# Interface edits in a minibinder against a YbjN domain-containing protein

Target, a YbjN domain-containing protein from Burkholderiales: MAEAIRAAGCAVTPVERDGVIHLQSASHGVGFQVLWGNVMSPGRFADLTMSCAMRVQAGTLPEGLLGEWHRAKRFARAAQHGDFVALELDIVAAGGITQANLQVMMQLWVQMMGEFFLHLRSYSPAKSA

Starting minibinder, 63 residues: QRRGGRRDREELLRERLAWYLVIVLAENRRTGRTRAFAMIVPPGEVPEARREVERAAREFAAQ

The predicted pose of the binder on its target:
């Protein structure tokens, strides 16, 4: 996994939390984490989640912003958890995936982060007509 | 799963060095059109980002 992140041009830093090591990275100047899901053996994951979380200052997202994201976009989901909004993409490796597929998934993740940040900066609920 | 099962998901996110989203929705008074204004910044830049986002929103509303 760390190799695929580096191949996408992103730095990788291990971060330990409650005895579990996650990967920390960044793209578009904003941090994200790789959260391990189920593990088949040391160094072999069954699944994982890329997660980019931001704390919403002074309240909540505009109503409808996340709905429009899901109506217009594929692959990455966005949800609010209290004061936080998180963009997430799951990768399922159980059954086998190639290194090339993993690298493509990482490139897709970087693209989805960029698209989400643009959506945040350009959202207009009433003007799209 | 361990990502959220041990503690409140919100509490776990709060313990991280999180980025901040400053976002407001503004309505242009002349046209009724609404638009979001947003910045994504590190914690130390939140006060400045808030001022900039609110200024842009106010200008949009008044045009």
């Amino acid at each position: 996994m760390a190799e695929a992140i580096r191949a996408a041009g992103c730095a990788v830093t291990p971060v330990e939390r409650d005895g579990v090591i996650h990967l920390q990275s960044a793209s578009h100047g904003v941090g994200f984490q790789v959260l391990w899901g189920n593990v088949m053996s040391p160094g072999r994951f069954a699944d994982l989640t890329m997660s980019c979380a931001m704390r919403v200052q002074a309240g909540t997202l505009p109503e409808g912003l996340l709905g429009e994201w899901h109506r217009a976009k594929r692959f990455a989901r966005a949800a609010q958890h209290g004061d936080f909004v998180a963009l997430e993409l799951d990768i399922v490796a159980a059954g086998g995936i190639t290194q090339a597929n993993l690298q493509v998934m990482m490139q897709l993740w970087v693209q989805m982060m960029g698209e989400f940040f643009l959506h945040l900066r350009s959202y207009s609920p009433a003007k799209s007509a | 799963q361990r990502r959220g099962g041990r503690r409140d998901r919100e509490e776990l996110l709060r313990e991280r060095l999180a980025w901040y989203l400053v976002i407001v929705l503004a309505e242009n008074r002349r046209t009724g059109r609404t638009r979001a204004f947003a910045m994504i910044v590190p914690p130390g830049e939140v006060p400045e980002a808030r001022r900039e986002v609110e200024r842009a929103a106010r200008e949009f509303a008044a045009q």

The binder's first helix lies across target strands bearing Gln33, His81, Phe84 and Glu88. Its first strand pairs with the backbone of target Arg55 and Gln57, and its second with that of Tyr123 and Ser124. Side chains from these binder strands cover a hydrophobic target surface that includes Val30, Met54, Val56, Pro62, Phe117 and Leu120.

All structures, and every gain, loss or neutral effect, are computed rather than measured. Each variant is made from and compared with the incumbent, the best design so far.

## The first helix and the paired strands

Variant 1 carries L13F in the first helix and is predicted to boost binding greatly. Leu13 touches only target Phe84, whereas Phe13 also reaches Ala53, His81 and Ala86. The broader aromatic ring probably fills the space above the small alanines while lying against the neighboring target rings. Binder Leu12 also gains contact with target Leu35. This variant becomes the incumbent.

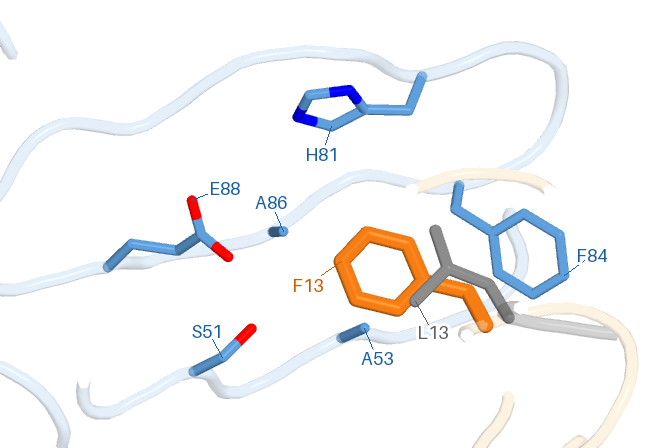
L13F, with the old side chain in gray, the new one in orange and target residues including Ala53, His81, Phe84 and Ala86 in blue. Only one of the repeated predictions is pictured each time, with dashes for its possible hydrogen bonds; the text counts only contacts that most of the models share.

Variant 2 combines E10K and E11K in the helix with A36I in the second strand, and is strongly disfavored by the calculation. In the incumbent, Glu10 rests on target His81 and Phe84, Glu11 has no stable contact, and Ala36 pairs with target Tyr123. The variant cannot be placed reliably, so contacts offer no explanation. The charge reversals or the added bulk at position 36 could be responsible.

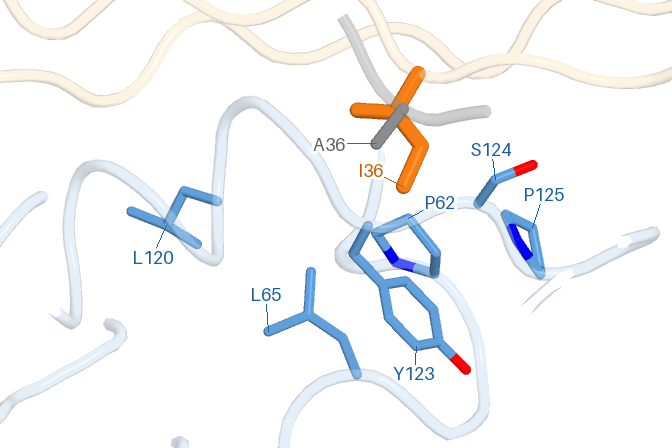
A36I beside target Leu120, Tyr123, Ser124 and Pro125.

Variant 3, with L12K in the helix, L17I in the following loop and I23F in the first strand, is expected to reduce affinity sharply. Before the edits, Leu12 meets target Arg17 and Leu35, Leu17 meets target Phe84, and Ile23 meets target Pro62. No dependable binding arrangement emerges afterward. A lysine near target Arg17 may be repelled, but its effect cannot be separated from those of the other edits.

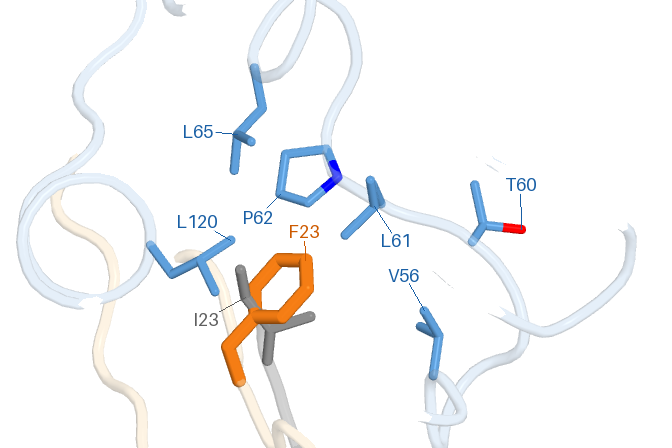
I23F, with the variant overlaid on the earlier design's pose, near target Val56, Pro62 and Leu120.

Variant 4 introduces L12F, L17A and A36S, a set predicted to be advantageous. Phe12 retains target Leu35 but leaves Arg17, and the smaller Ala17 touches target Ala53 as well as Phe84. Ser36 preserves the pairing with target Tyr123 and adds hydrogen bonds to the backbone of Leu120, Ser122 and Tyr123. A small hydroxyl plausibly suits this spot, where a target helix ends and exposes backbone groups. Binder Ile23 also gains target Leu120. No single edit can be credited, and all three are carried forward.

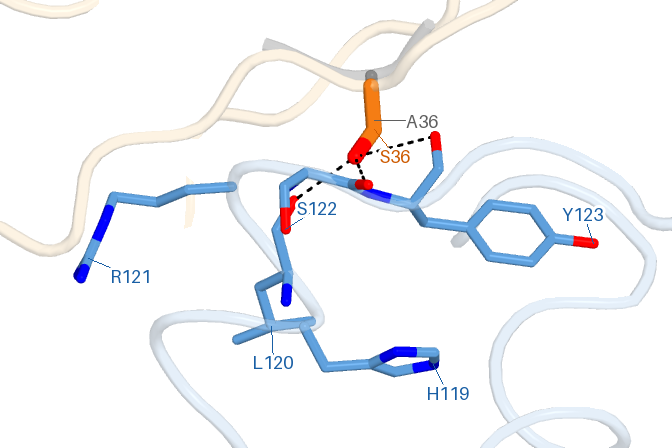
A36S alongside target Leu120, Ser122 and Tyr123.

## The second helix and the strand edges

Variant 5 places R50S in the second helix and is predicted to be tolerated, with no clear change. Arg50 only grazes target Gln57 and Ala58, and serine makes no lasting contact, suggesting that the long side chain contributes little. The incumbent stays.

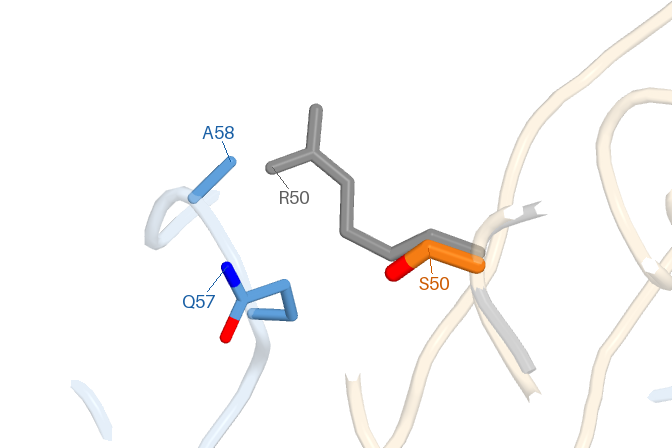
R50S near target Gln57 and Ala58.

In variant 6, the first-strand edit W19H is expected to leave affinity about the same. Trp19 lies against target Val30 and Gly31. Histidine keeps Val30, gives up Gly31 and hydrogen-bonds to the backbone of Gly29. Both residues pair with the backbone of target Arg55, which may matter more than ring size. The edit is not retained.

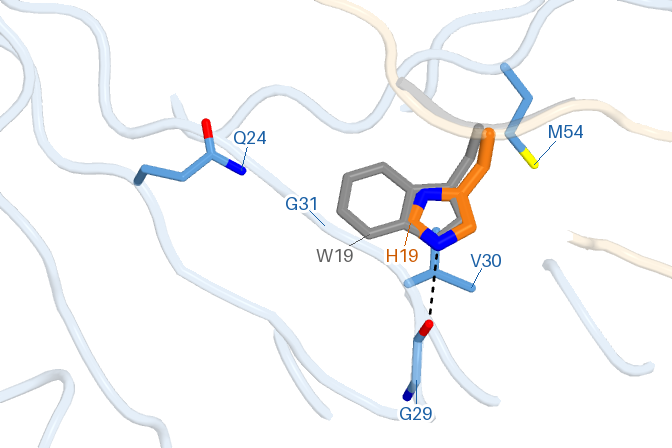
W19H beside target Gly29, Val30 and Gly31.

Variant 7 puts A38Y in the second strand and is predicted to be severely damaging. Ala38 sits against target Leu120 and Arg121. Tyrosine keeps these contacts, touches target Phe117 and hydrogen-bonds to its backbone. Elsewhere, however, binder Ile23 loses target Leu120, Leu25 loses target Pro62, and Ser36 loses its bond to target Ser122. The large ring seems to wedge the binder's strands away from the surface, outweighing its local gains. Ala38 remains.

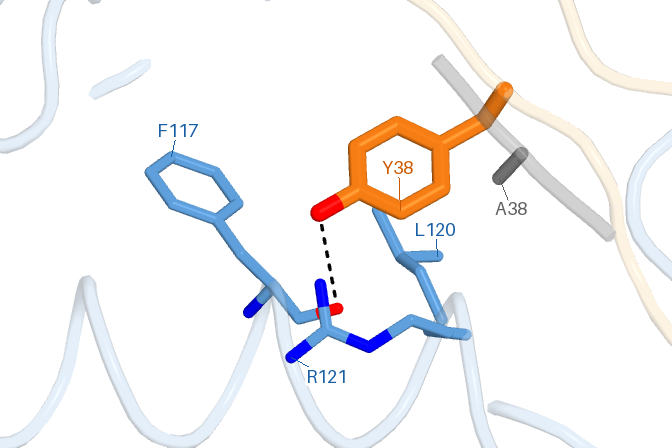
A38Y against target Phe117, Leu120 and Arg121.

## The helix, loop and first strand

Variant 8 restores three starting residues through F13L, A17L and S36A, and is predicted to diminish binding. Leu13 holds target His81 and Phe84 but no longer reaches Ala53 or Ala86, and Leu17 has no steady partner. Ala36 keeps its backbone pairing but lacks the serine's side-chain bonds, while binder Ile23 loses target Leu120. The result agrees with the isolated benefit of Phe13, although each reversion's share is unknown. The incumbent stands.

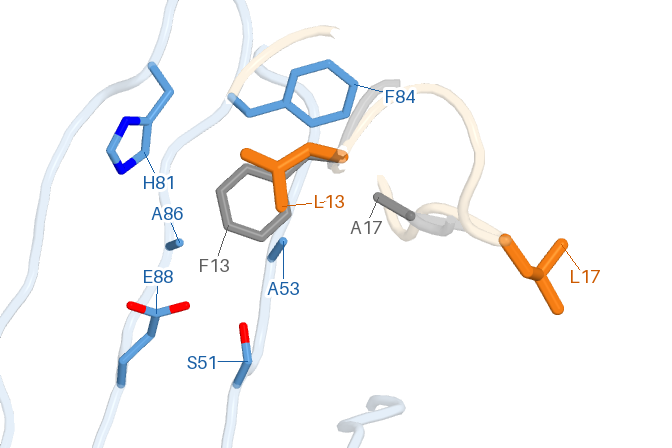
F13L and A17L with target Ala53, His81, Phe84 and Ala86.

Variant 9 joins W19N and Y20W in the first strand with T34E in the second, and is favored by the calculation. Asn19 exchanges the tryptophan's packing against target Val30 and Gly31 for a hydrogen bond to the Gly31 backbone, while still pairing with Arg55. Trp20 covers target Arg55 and Gln57, as tyrosine does. Glu34, like threonine, bonds through its backbone to target Ser124 and touches Pro125. The new polar bond or the broader ring may help, but the contacts do not single out a cause. All three edits enter the incumbent.

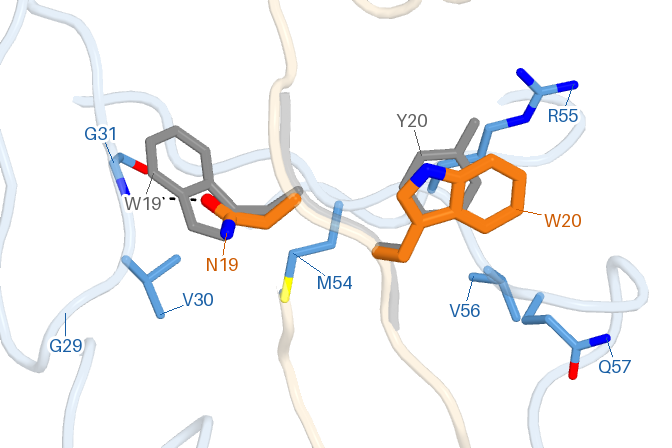
W19N and Y20W with target Val30, Gly31, Arg55 and Gln57.

For variant 10, the strand edits N19Q, E27R and R35Q are predicted to be neutral together. The longer Gln19 keeps the asparagine's bonds, adds a bond to the backbone of target Ala53, and touches Val30 and Met54. Position 27 has no consistent target contact with either charge, and Gln35 rests on target Ser122 just as arginine does. The added contacts bring no evident benefit, and the edits are dropped.

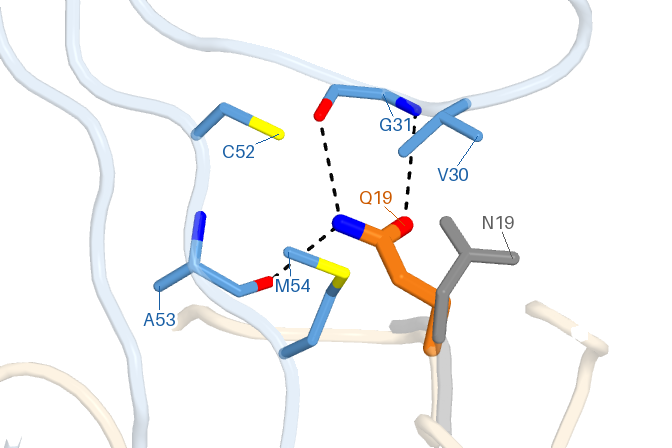
N19Q among target Val30, Gly31, Ala53 and Met54.

Variant 11 carries R9H in the helix with W20Q and L21M in the first strand, and is expected to have similar affinity. His9 forfeits the arginine's salt bridge to target Glu88 and only brushes His81. Gln20 replaces ring packing with a hydrogen bond to target Gln57. The flexible Met21 keeps the leucine's contacts and extends to target Leu61 and Val85. Among other shifts, binder Glu15 forms a salt bridge with target Arg17. Gains and losses may cancel, and the incumbent is unchanged.

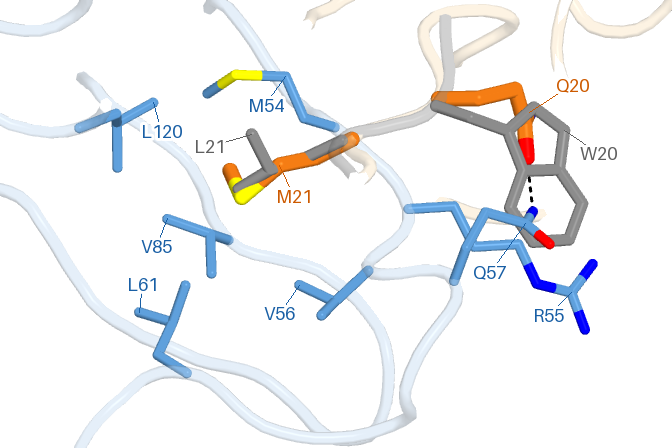
L21M and W20Q with target Met54, Val56, Gln57, Leu61, Val85 and Leu120.

Variant 12, R16V at the end of the first helix, is neither favored nor disfavored by the calculation. Arg16 touches target Gln33 and Arg17, bringing like charges together. Valine keeps only Gln33, so relief from repulsion may be offset by lost packing. Binder Asn19 gains target Val30, and Thr31 gains a backbone hydrogen bond to target Lys127, without net effect. Arg16 is kept.

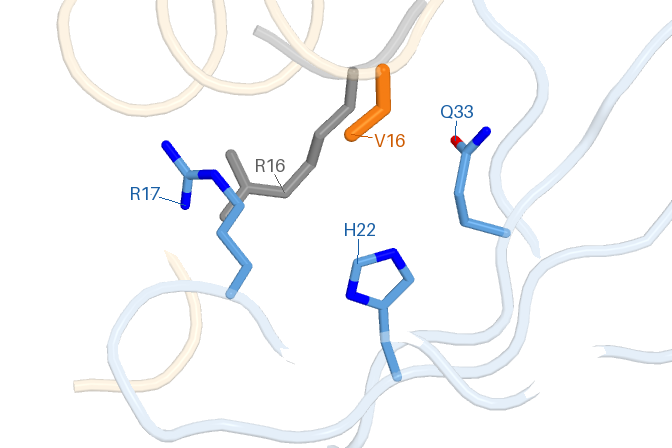
R16V near target Arg17, His22 and Gln33.

## The strands beside the target's C-terminal loop

Variant 13 combines L25W in the first strand with R35L and S36A in the second, and is predicted to diminish binding greatly. Trp25 adds target Tyr123 and Ser124 to the leucine's contacts with Pro62 and Pro125, and Leu35 still touches target Ser122. Ala36 loses the hydroxyl's bonds to the target backbone, and binder Ile23 again loses target Leu120. New links from binder Glu10 and Arg14 to target Asp83 do not compensate. Removing the serine is a plausible cause, as in variant 8, though crowding by tryptophan may contribute. The variant is set aside.

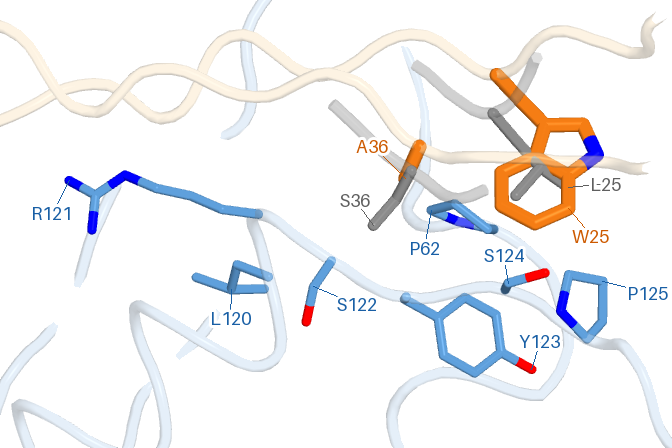
S36A and L25W with target Pro62, Leu120, Ser122, Tyr123 and Pro125.

## The helix-to-strand junction

Variant 14, with F12M and R14I in the helix and A17L in the loop, is expected to reduce affinity. Met12 loses the phenylalanine's contact with target Leu35. Ile14 stays on target Phe84 and removes a positive charge near Arg55. Leu17 meets target Gln24 and Gly31 instead of Ala53 and Phe84. Although binder Asn19 gains contacts, Arg9 loses target His81 and its salt bridge with Glu88. Leucine may fit the alanine's niche poorly and shift the helix, but the edits are not tested separately. None is adopted.

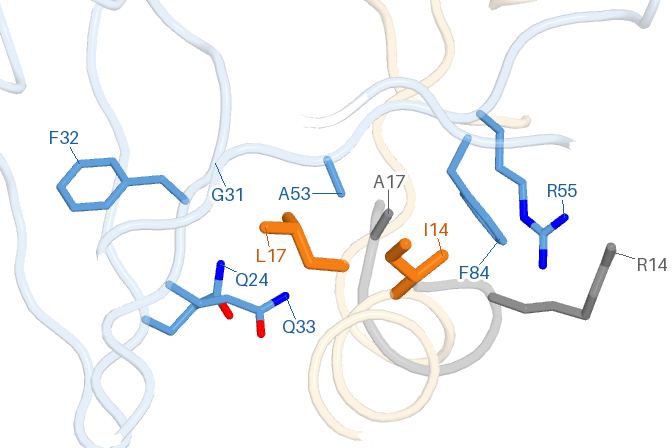
A17L and R14I with target Gln24, Gly31, Ala53, Arg55 and Phe84.

Variant 15 brings together R16V, N19Q and R35Q, which are predicted to be tolerated without gain. Val16 keeps target Gln33 and leaves Arg17, while Gln35 maintains contact with target Ser122. Here Gln19 touches target Val30 and pairs with Arg55 but lacks the bond to Gly31. These positions appear permissive, and the incumbent holds.

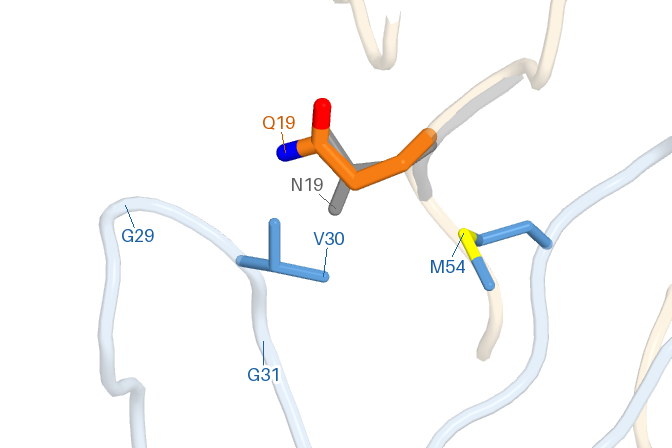
N19Q beside target Gly29, Val30, Gly31 and Met54.

Variant 16 contains N19Q alone, and its predicted binding is essentially unchanged. As in variant 10, glutamine keeps the bonds to target Gly31 and Arg55, bonds to the Ala53 backbone and touches Val30 and Met54. The cost of ordering a longer side chain may balance these additions. Asn19 stays.

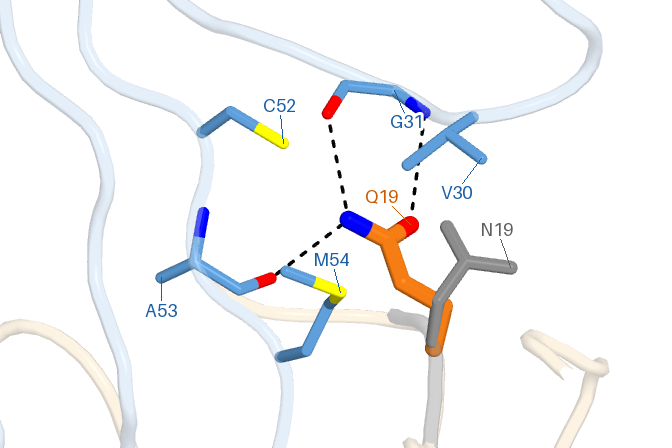
N19Q with target Val30, Gly31, Cys52, Ala53 and Met54.

## The interface as a whole

The best design overall is variant 9: QRRGGRRDREEFFRERAANWLVIVLAENRRTGRERSFAMIVPPGEVPEARREVERAAREFAAQ

It carries L12F, L13F, L17A, W19N, Y20W, T34E and A36S. The calculation favors it strongly over the starting design and models its interface with confidence.

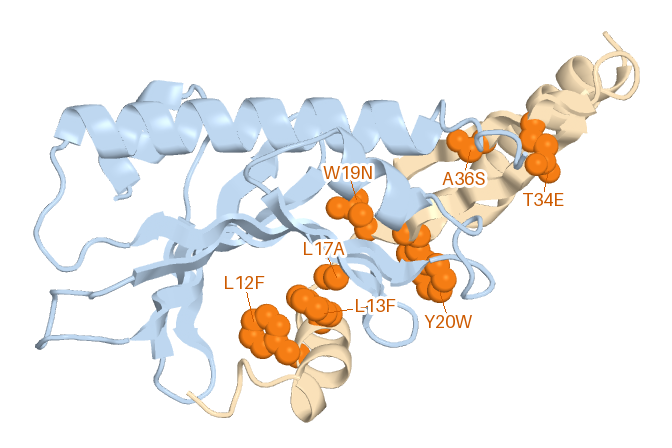
The whole final complex, with the target in pale blue, the binder in pale orange and side chains that differ from the start as orange spheres.

On the binder's first helix, the predictions favor phenylalanine at position 13, spanning target Ala53, His81, Phe84 and Ala86. This is the only gain traced to a single edit. Phenylalanine at 12, a small alanine at 17 and a serine at 36 that bonds to the target backbone are also favored, on evidence from combined edits. Asn19, Trp20 and Glu34 are favored as a group.

The modelled strands rely on backbone pairing from binder positions 19 and 21 to target Arg55 and Gln57, and from 34 and 36 to target Ser124 and Tyr123. Hydrophobic side chains at 21, 23, 25 and 40 cover the adjoining nonpolar surface. Positions 16, 19 and 50 accept the single substitutions tried.

The predictions argue most directly against a bulky residue such as tyrosine at 38. They also disfavor the combinations that place lysines at 10 to 12, enlarge Ala17, remove the Ser36 hydroxyl or put aromatic rings at 23 or 25, although individual blame is unresolved. Overall, they favor side chains that fill available space while leaving the neighboring helix and strand contacts intact.